Engineer: How does a nanobody grip a site where greasy strand side chains sit among charged ones? The target is a Bro-N domain-containing protein: MSSDTKISIRFFDDREVRAVWDEKNAKWWFSALDIVAVLRDQSDYTKNRNYWKYLKAKFKKETNQVVSGTTQLKLMAADGKKYKSDMLDCEGVIALGKEFPSKKANRFIEWFTYSPESIDGKK

The starting nanobody is: QVQLVESGGGSVQAGGSLRLSCAASGSISSILLMAWFRQAPGKGREGVAVIGDGTAYADAVKGRFTISQDNAKNTLYLQMNSLKPEDTAMYYCAAAVKDRYYPSPFSPERYDYWGQGTQVTVSS

Modelled complex:
Amino acid sequence: MSSDTKISIRFFDDREVRAVWDEKNAKWWFSALDIVAVLRDQSDYTKNRNYWKYLKAKFKKETNQVVSGTTQLKLMAADGKKYKSDMLDCEGVIALGKEFPSKKANRFIEWFTYSPESIDGKK
Amino acid sequence: QVQLVESGGGSVQAGGSLRLSCAASGSISSILLMAWFRQAPGKGREGVAVIGDGTAYADAVKGRFTISQDNAKNTLYLQMNSLKPEDTAMYYCAAAVKDRYYPSPFSPERYDYWGQGTQVTVSS
Repeated sequence: MSSDTKISIRFFDDREVRAVWDEKNAKWWFSALDIVAVLRDQSDYTKNRNYWKYLKAKFKKETNQVVSGTTQLKLMAADGKKYKSDMLDCEGVIALGKEFPSKKANRFIEWFTYSPESIDGKK
Repeated sequence: QVQLVESGGGSVQAGGSLRLSCAASGSISSILLMAWFRQAPGKGREGVAVIGDGTAYADAVKGRFTISQDNAKNTLYLQMNSLKPEDTAMYYCAAAVKDRYYPSPFSPERYDYWGQGTQVTVSS
């Protein structure tokens, strides 16, 4: 029944990047907060959530392509309950990474786009 | 339920190598992450290496330790090279079956199942 959900957990600079397979649309969705945590090198959930809220508002005002590549999926939190979480497709992740002008963000985009460890298309 | 049993610990001189194994049984198809943790006397349990669809390592062991699994994912390995006295600890195998967003994969709180541990002692 719900066993068709597929989850892939990969790592960039030892921070997790979680993806959920969307069978209906044949695509991977990536946790927006995971991407923010990687790009900011920040472990604090609250700081990352607040920063993501800020980015969403900014992107909406700018009609940024990151907004159009976003959806919500329910993910399990530490307390064992599922909550709606913002998810990005591959194009959204790349667009979000480009909003960070840093060497780390450039390395992340290269890893995300071309690394065999990050790309599930190898299946 | 998942059962984890470690083996391969022992005593070795500094600079030596050991290979730890962890046999997993039960509902192993539900496992999302596996990891090695270690606990030295007087210290907390700390993450050493993690494996999902990729791998991550604690800074202290990068370049010296390698985490891996067999194709059936029922045996987890930790290849430990260039061992130092600071690596002396009880080593634990851990598995996560719940899709938890936090805490970190290097945090003990992320993992649902634990083995009994295997002792590694590195003498100078």

Analyst: It has to cover nonpolar surface while accommodating those charges. All structures and outcomes here are computed, not measured. Numbering is sequential along each chain, without an antibody scheme. Each variant is compared with the parent sequence, the best binder so far.

Engineer: Does the variant with p.Leu33Asn in CDR1 and p.Tyr57His in CDR2 bind more tightly?

Analyst: No, far less tightly in the prediction, with no reliable pose. Binder Leu33 rests on target Ile9 and Phe11, while binder Tyr57 only grazes target Asp14. A polar amide probably suits that greasy patch poorly, though either replacement could be responsible.

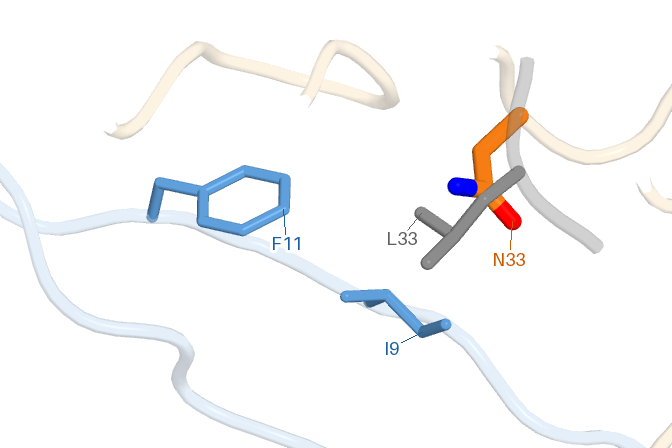
Binder p.Leu33Asn is shown with the old side chain gray, the new one orange, and target Ile9 and Phe11 blue. Here and below, any dashes link polar atoms that lie close in one sampled model; the text follows the consensus of the predictions, so the two can differ.

Engineer: Does p.Leu33Gly alone weaken the interaction?

Analyst: Yes, predicted binding weakens greatly, and no dependable complex emerges. Glycine has no side chain to cover target Ile9 and Phe11, suggesting that leucine's bulk matters here.

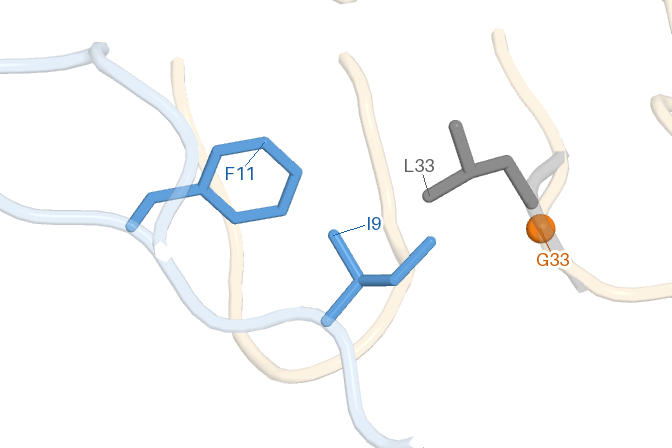
Binder p.Leu33Gly is overlaid on the parent pose beside target Ile9 and Phe11.

Engineer: Would p.Leu32Pro in CDR1 with p.Asp99Ser in CDR3 mature affinity?

Analyst: No, predicted affinity stays about flat, so the parent sequence stands. The pose shifts, and both new residues touch target Ile7. Binder position 99 loses its backbone hydrogen bond to target Arg18, but binder Tyr101 gains one, perhaps compensating.

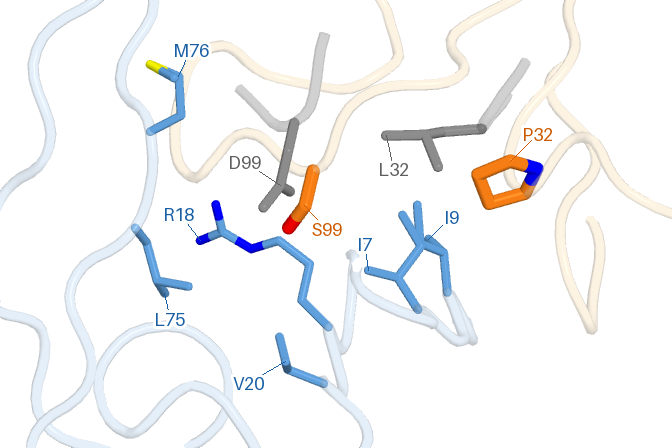
Binder p.Leu32Pro and p.Asp99Ser appear with target Ile7, Ile9 and Arg18.

Engineer: Is the p.Leu32Ala and p.Asp99Arg variant stronger or weaker?

Analyst: Much weaker, as modelled, with no trustworthy pose. Alanine shortens a side chain brushing target Ile7 and Ile9, and arginine may bring unwelcome positive charge near target Arg18. Their effects cannot be separated.

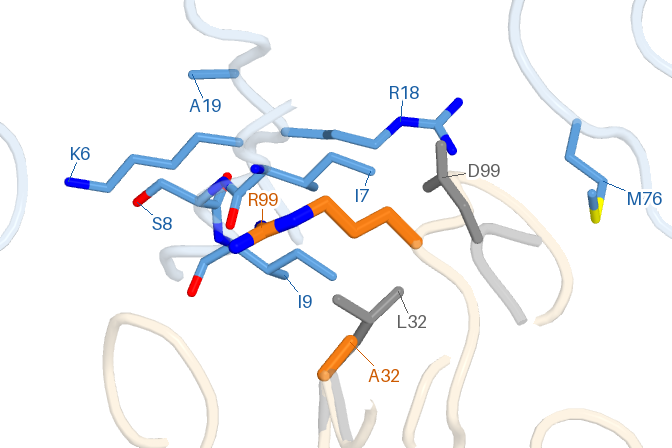
Binder p.Leu32Ala and p.Asp99Arg are overlaid on the parent pose near target Ile7, Ile9 and Arg18.

Engineer: Would p.Ser30Asp in CDR1 with p.Asp112Arg in CDR3 raise or lower binding?

Analyst: Raise it, the prediction says, and both carry forward. Neither position steadily touches the target before or after, so direct contacts don't explain the gain. Elsewhere, a close approach between like charges, binder Asp59 and target Asp14, disappears, but so does binder Asp99's hydrogen bond to target Arg18.

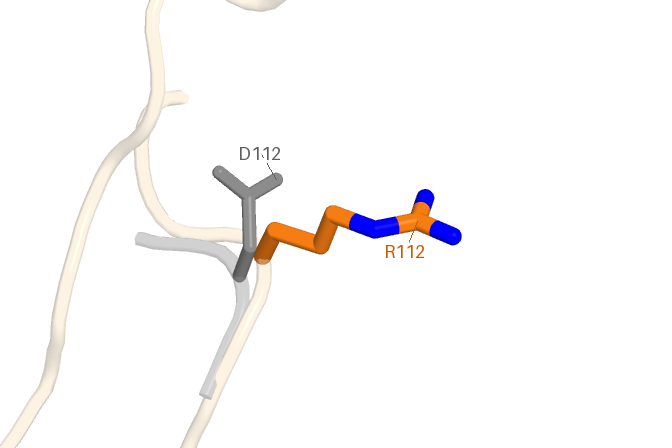
Binder p.Asp112Arg appears with no target residue close enough to draw.

Engineer: Does the variant with p.Leu32Ile and, in CDR3, p.Tyr102Trp bind more tightly?

Analyst: No, about as tightly in the model, and neither is kept. Tryptophan spreads across target Arg18, Leu75, Ala77 and Ser85, trading tyrosine's hydrogen bond with Ser85 for one to the target's Met76 backbone. Isoleucine keeps target Ile7 but loses Ile9. A broader footprint need not bring a net gain.

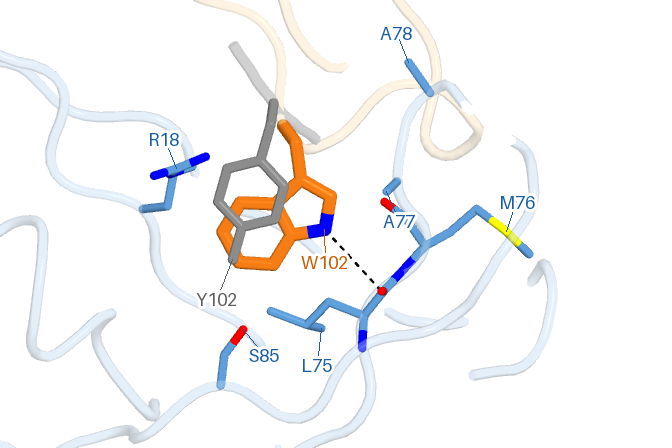
Binder p.Tyr102Trp appears with target Arg18, Leu75, Met76 and Ser85.

Engineer: Does p.Leu33Phe with p.Tyr101Trp in CDR3 weaken the interaction?

Analyst: Yes, severely in the prediction, leaving no reliable pose. Leucine lies against target Ile9 and Phe11, and tyrosine against target Arg18 and Leu75. Both replacements add bulk, so crowding at either position is plausible.

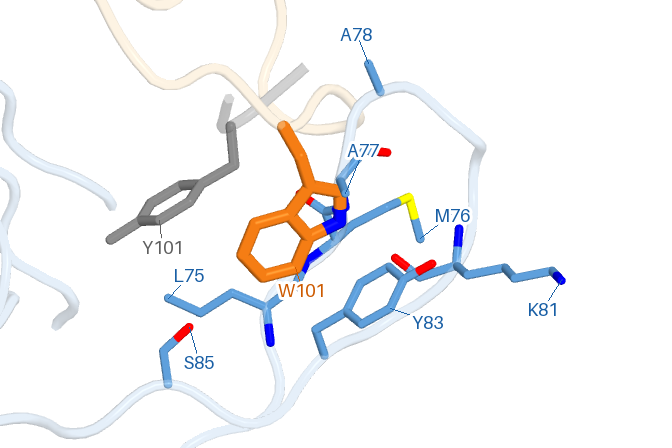
Binder p.Tyr101Trp is overlaid on the parent pose near target Leu75, Ala77 and Tyr83.

Engineer: Is the variant with p.Lys98Pro and p.Arg100Phe, both in CDR3, stronger or weaker?

Analyst: Stronger, by prediction, and it becomes the parent sequence. Lysine only skims the target, whereas proline settles on target Ile7. Arginine leans on target Ala78, whereas phenylalanine nestles among target Ile7, Arg18, Ala19, Leu75 and Met87, its backbone hydrogen-bonding to target Met76 and Ser85. This largely nonpolar patch seems to prefer hydrophobic side chains to charged ones.

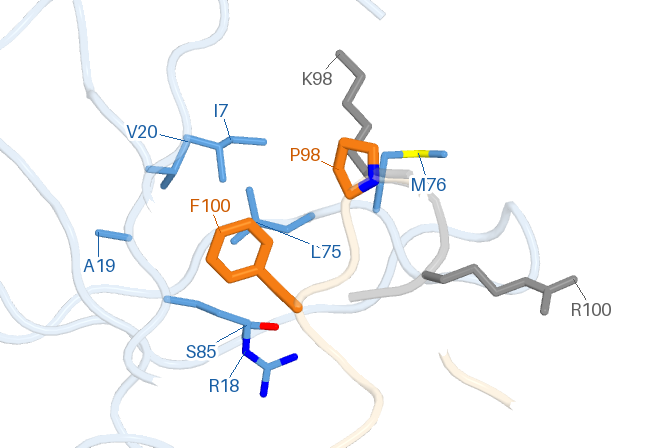
Binder p.Lys98Pro and p.Arg100Phe appear near target Ile7, Leu75 and Met76, with the old binder overlaid on the new pose.

Engineer: Would p.Phe100Glu with p.Tyr102Asp mature affinity?

Analyst: No, computed affinity erodes sharply. Glutamate keeps none of phenylalanine's contacts. Aspartate forms a salt bridge with target Arg18, but sits near the like charge of target Glu16 and loses tyrosine's contacts with target Ala78 and Asp79. The bridge apparently cannot repay the lost packing.

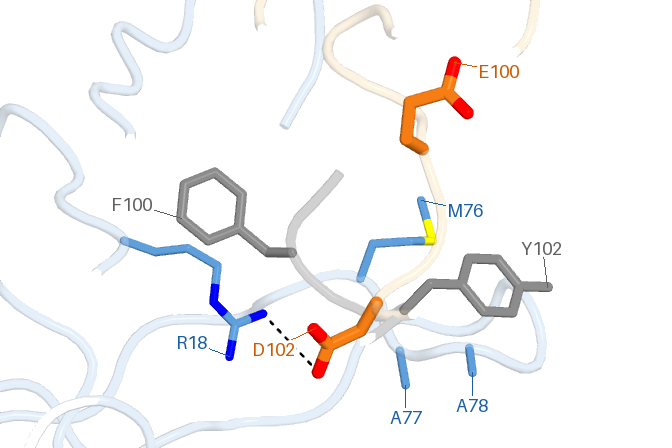
Binder p.Phe100Glu and p.Tyr102Asp appear near target Arg18 and Met76, with the old binder overlaid on the new pose.

Engineer: Would p.Val50Phe in CDR2 with p.Pro98Trp raise or lower binding?

Analyst: Lower it greatly, in the prediction, with no credible pose. Valine meets target Phe11 and proline meets target Ile7, and large aromatic rings may overfill either space.

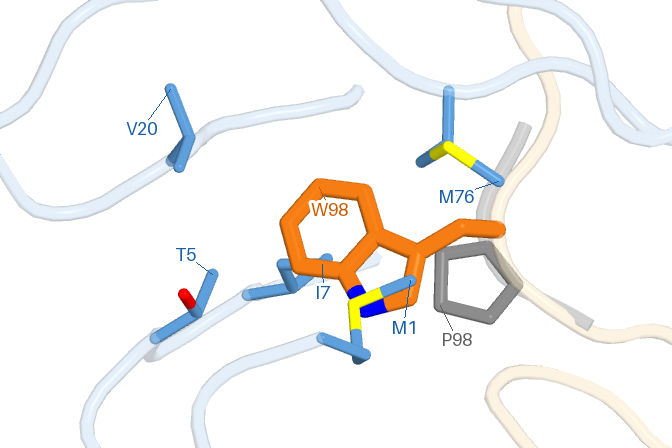
Binder p.Pro98Trp is overlaid on the parent pose near target Ile7, Val20 and Met76.

Engineer: Does the variant with p.Gly52Ala in CDR2 bind more tightly?

Analyst: Yes, more tightly as modelled, and alanine is kept. Glycine hardly reaches target Ile9 and Phe11, while alanine presses on Ile9, its methyl probably filling a small gap. Binder Leu32 also gains contact with that isoleucine as binder Leu33 loses it.

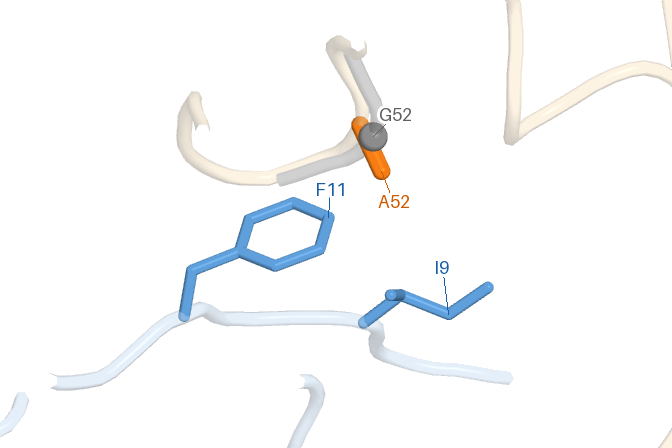
Binder p.Gly52Ala appears with target Ile9 and Phe11.

Engineer: Do p.Tyr101Leu and p.Phe106Arg in CDR3 weaken the interaction?

Analyst: Yes, the predicted interaction weakens. Leucine retains tyrosine's contacts with target Ala77 and Tyr83, and arginine loses a faint touch on target Asp14. The cost may be indirect, since binder Phe100 slips away from target Ala19 and Met87.

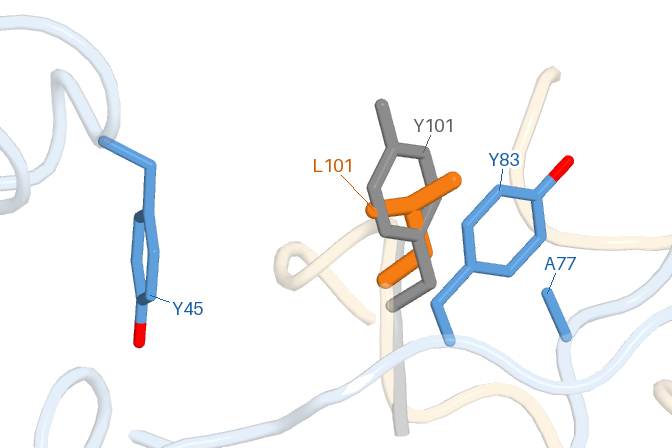
Binder p.Tyr101Leu appears with target Tyr45, Ala77 and Tyr83.

Engineer: Would p.Tyr102Arg with p.Pro103Tyr in CDR3 mature affinity?

Analyst: Yes, predicted affinity matures, and both join the parent sequence. Arginine takes over proline's contact with Tyr45 on a target helix, while the new tyrosine just brushes target Glu16. The backbone hydrogen bond to target Arg18 passes from binder position 102 to Tyr101, and binder Val97 reaches target Ala78, so the loop may sit better overall.

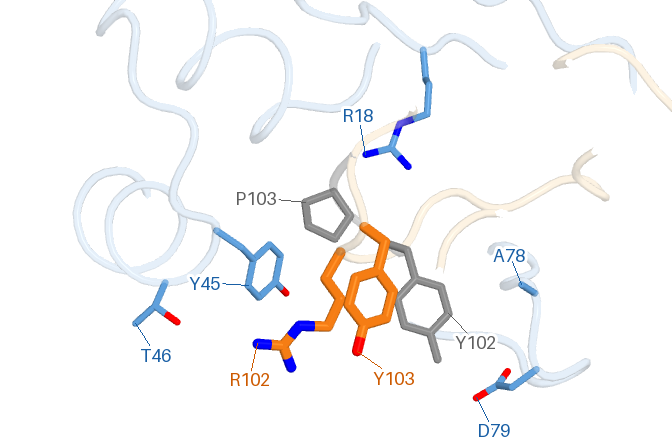
Binder p.Tyr102Arg and p.Pro103Tyr appear with target Arg18, Tyr45 and Ala78.

Engineer: Is the p.Pro98Lys and p.Phe100Arg variant stronger or weaker?

Analyst: Far weaker, the model predicts. Restoring these starting residues gives up their packing against target Ile7, Arg18, Ala19 and Leu75, and the backbone pairing with target Met76. Lysine merely grazes that methionine and arginine returns to target Ala78, supporting the value of the nonpolar pair.

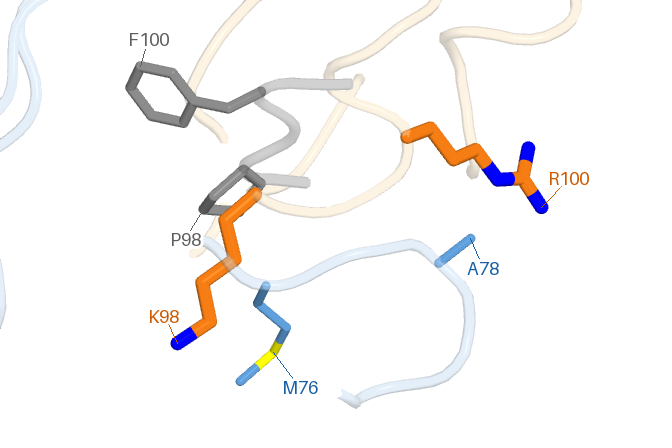
Binder p.Pro98Lys and p.Phe100Arg appear near target Met76 and Ala78, with the old binder overlaid on the new pose.

Engineer: Would p.Gly54Ala with p.Ala56Val in CDR2 raise or lower binding?

Analyst: A large drop is expected. Both positions keep their contacts, but binder Asp53 loses its backbone pairing with target Ile9, and binder Val50 leaves target Phe11. Extra bulk may disturb the loop's fit along the strand.

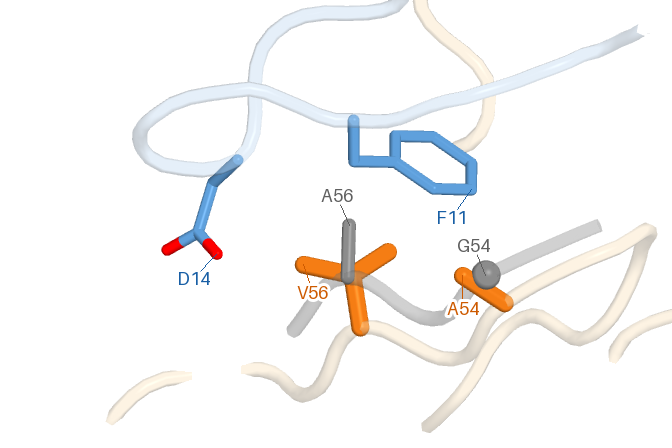
Binder p.Gly54Ala and p.Ala56Val appear with target Phe11 and Asp14.

Engineer: Does the p.Gly54His and p.Pro98Arg variant bind more tightly?

Analyst: No, far less tightly by prediction, and no dependable pose remains. Histidine may crowd the spot where glycine skims target Ile9 and Phe11, while arginine puts charge where proline meets target Ile7. Either could account for the loss.

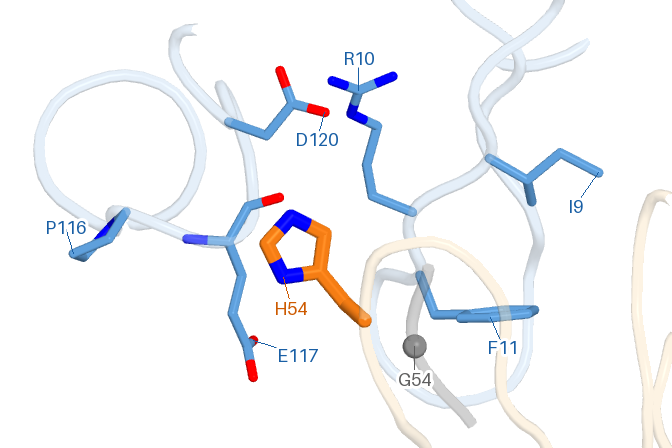
Binder p.Gly54His appears with target Ile9, Arg10 and Phe11.

Engineer: Does p.Pro105Asn in CDR3 weaken the interaction?

Analyst: Yes, modelled binding weakens. Proline rests against target Glu16. Asparagine keeps that contact, reaches target Phe11 and hydrogen-bonds to the backbone of target Asp14 and Glu16. However, binder Asp53 loses its hydrogen bond to target Ser8, and binder Val97 leaves target Ala78. Proline's rigidity may be worth more than the added bonds.

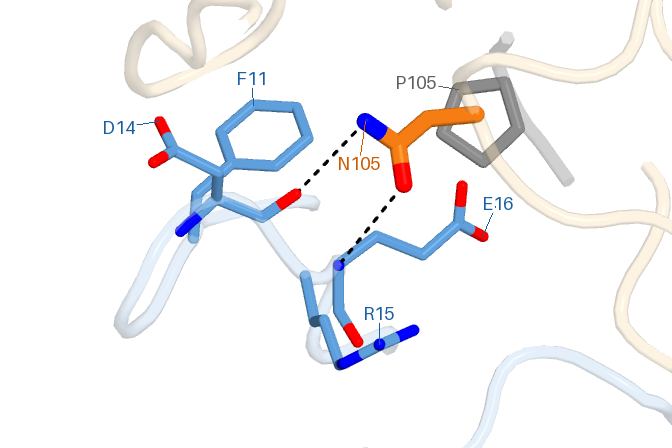
Binder p.Pro105Asn appears with target Phe11, Asp14 and Glu16.

Engineer: Which design is best overall?

Analyst: The one carrying p.Ser30Asp, p.Gly52Ala, p.Lys98Pro, p.Arg100Phe, p.Tyr102Arg, p.Pro103Tyr and p.Asp112Arg. It has a confidently modelled interface and is predicted to bind far better than the start: QVQLVESGGGSVQAGGSLRLSCAASGSISDILLMAWFRQAPGKGREGVAVIADGTAYADAVKGRFTISQDNAKNTLYLQMNSLKPEDTAMYYCAAAVPDFYRYSPFSPERYRYWGQGTQVTVSS

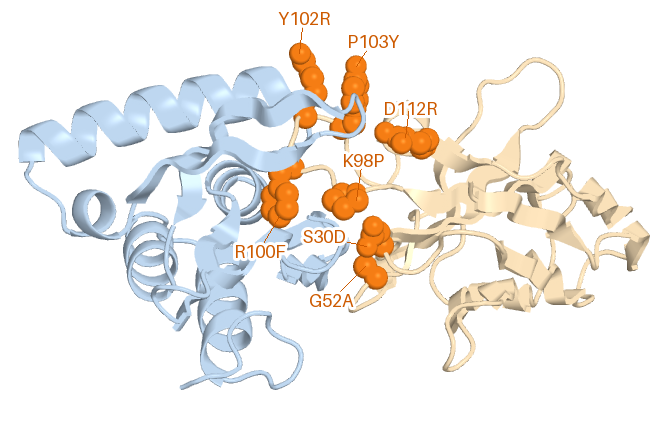
The final complex shows the target in pale blue and the binder in pale orange, with side chains that differ from the start as orange spheres.

Engineer: What does this target want from a binder?

Analyst: The predictions favor closely fitted nonpolar packing backed by backbone hydrogen bonds. Binder Leu32, Val50, Ala52 and Ala56 cover the target strand bearing Ile7, Ile9 and Phe11, and binder Asp53 pairs with its backbone. In CDR3, rigid Pro98 and aromatic Phe100 together cover target Ile7 and Leu75, with backbone pairing to target Met76. Binder Tyr101 meets target Ala77 and Tyr83, and binder Arg102 meets target Tyr45. Positive binder residues Lys62 and Arg110 form salt bridges with target Asp14 and Glu16, respectively.

The predictions also favor keeping binder Pro105, a small Gly54 and Ala56 pair, and Leu33, although that leucine ends without steady target contact. They disfavor charge at binder positions 98 and 100 and larger rings at 33, 50, 54 and 98, with the caution that these warnings come from paired replacements.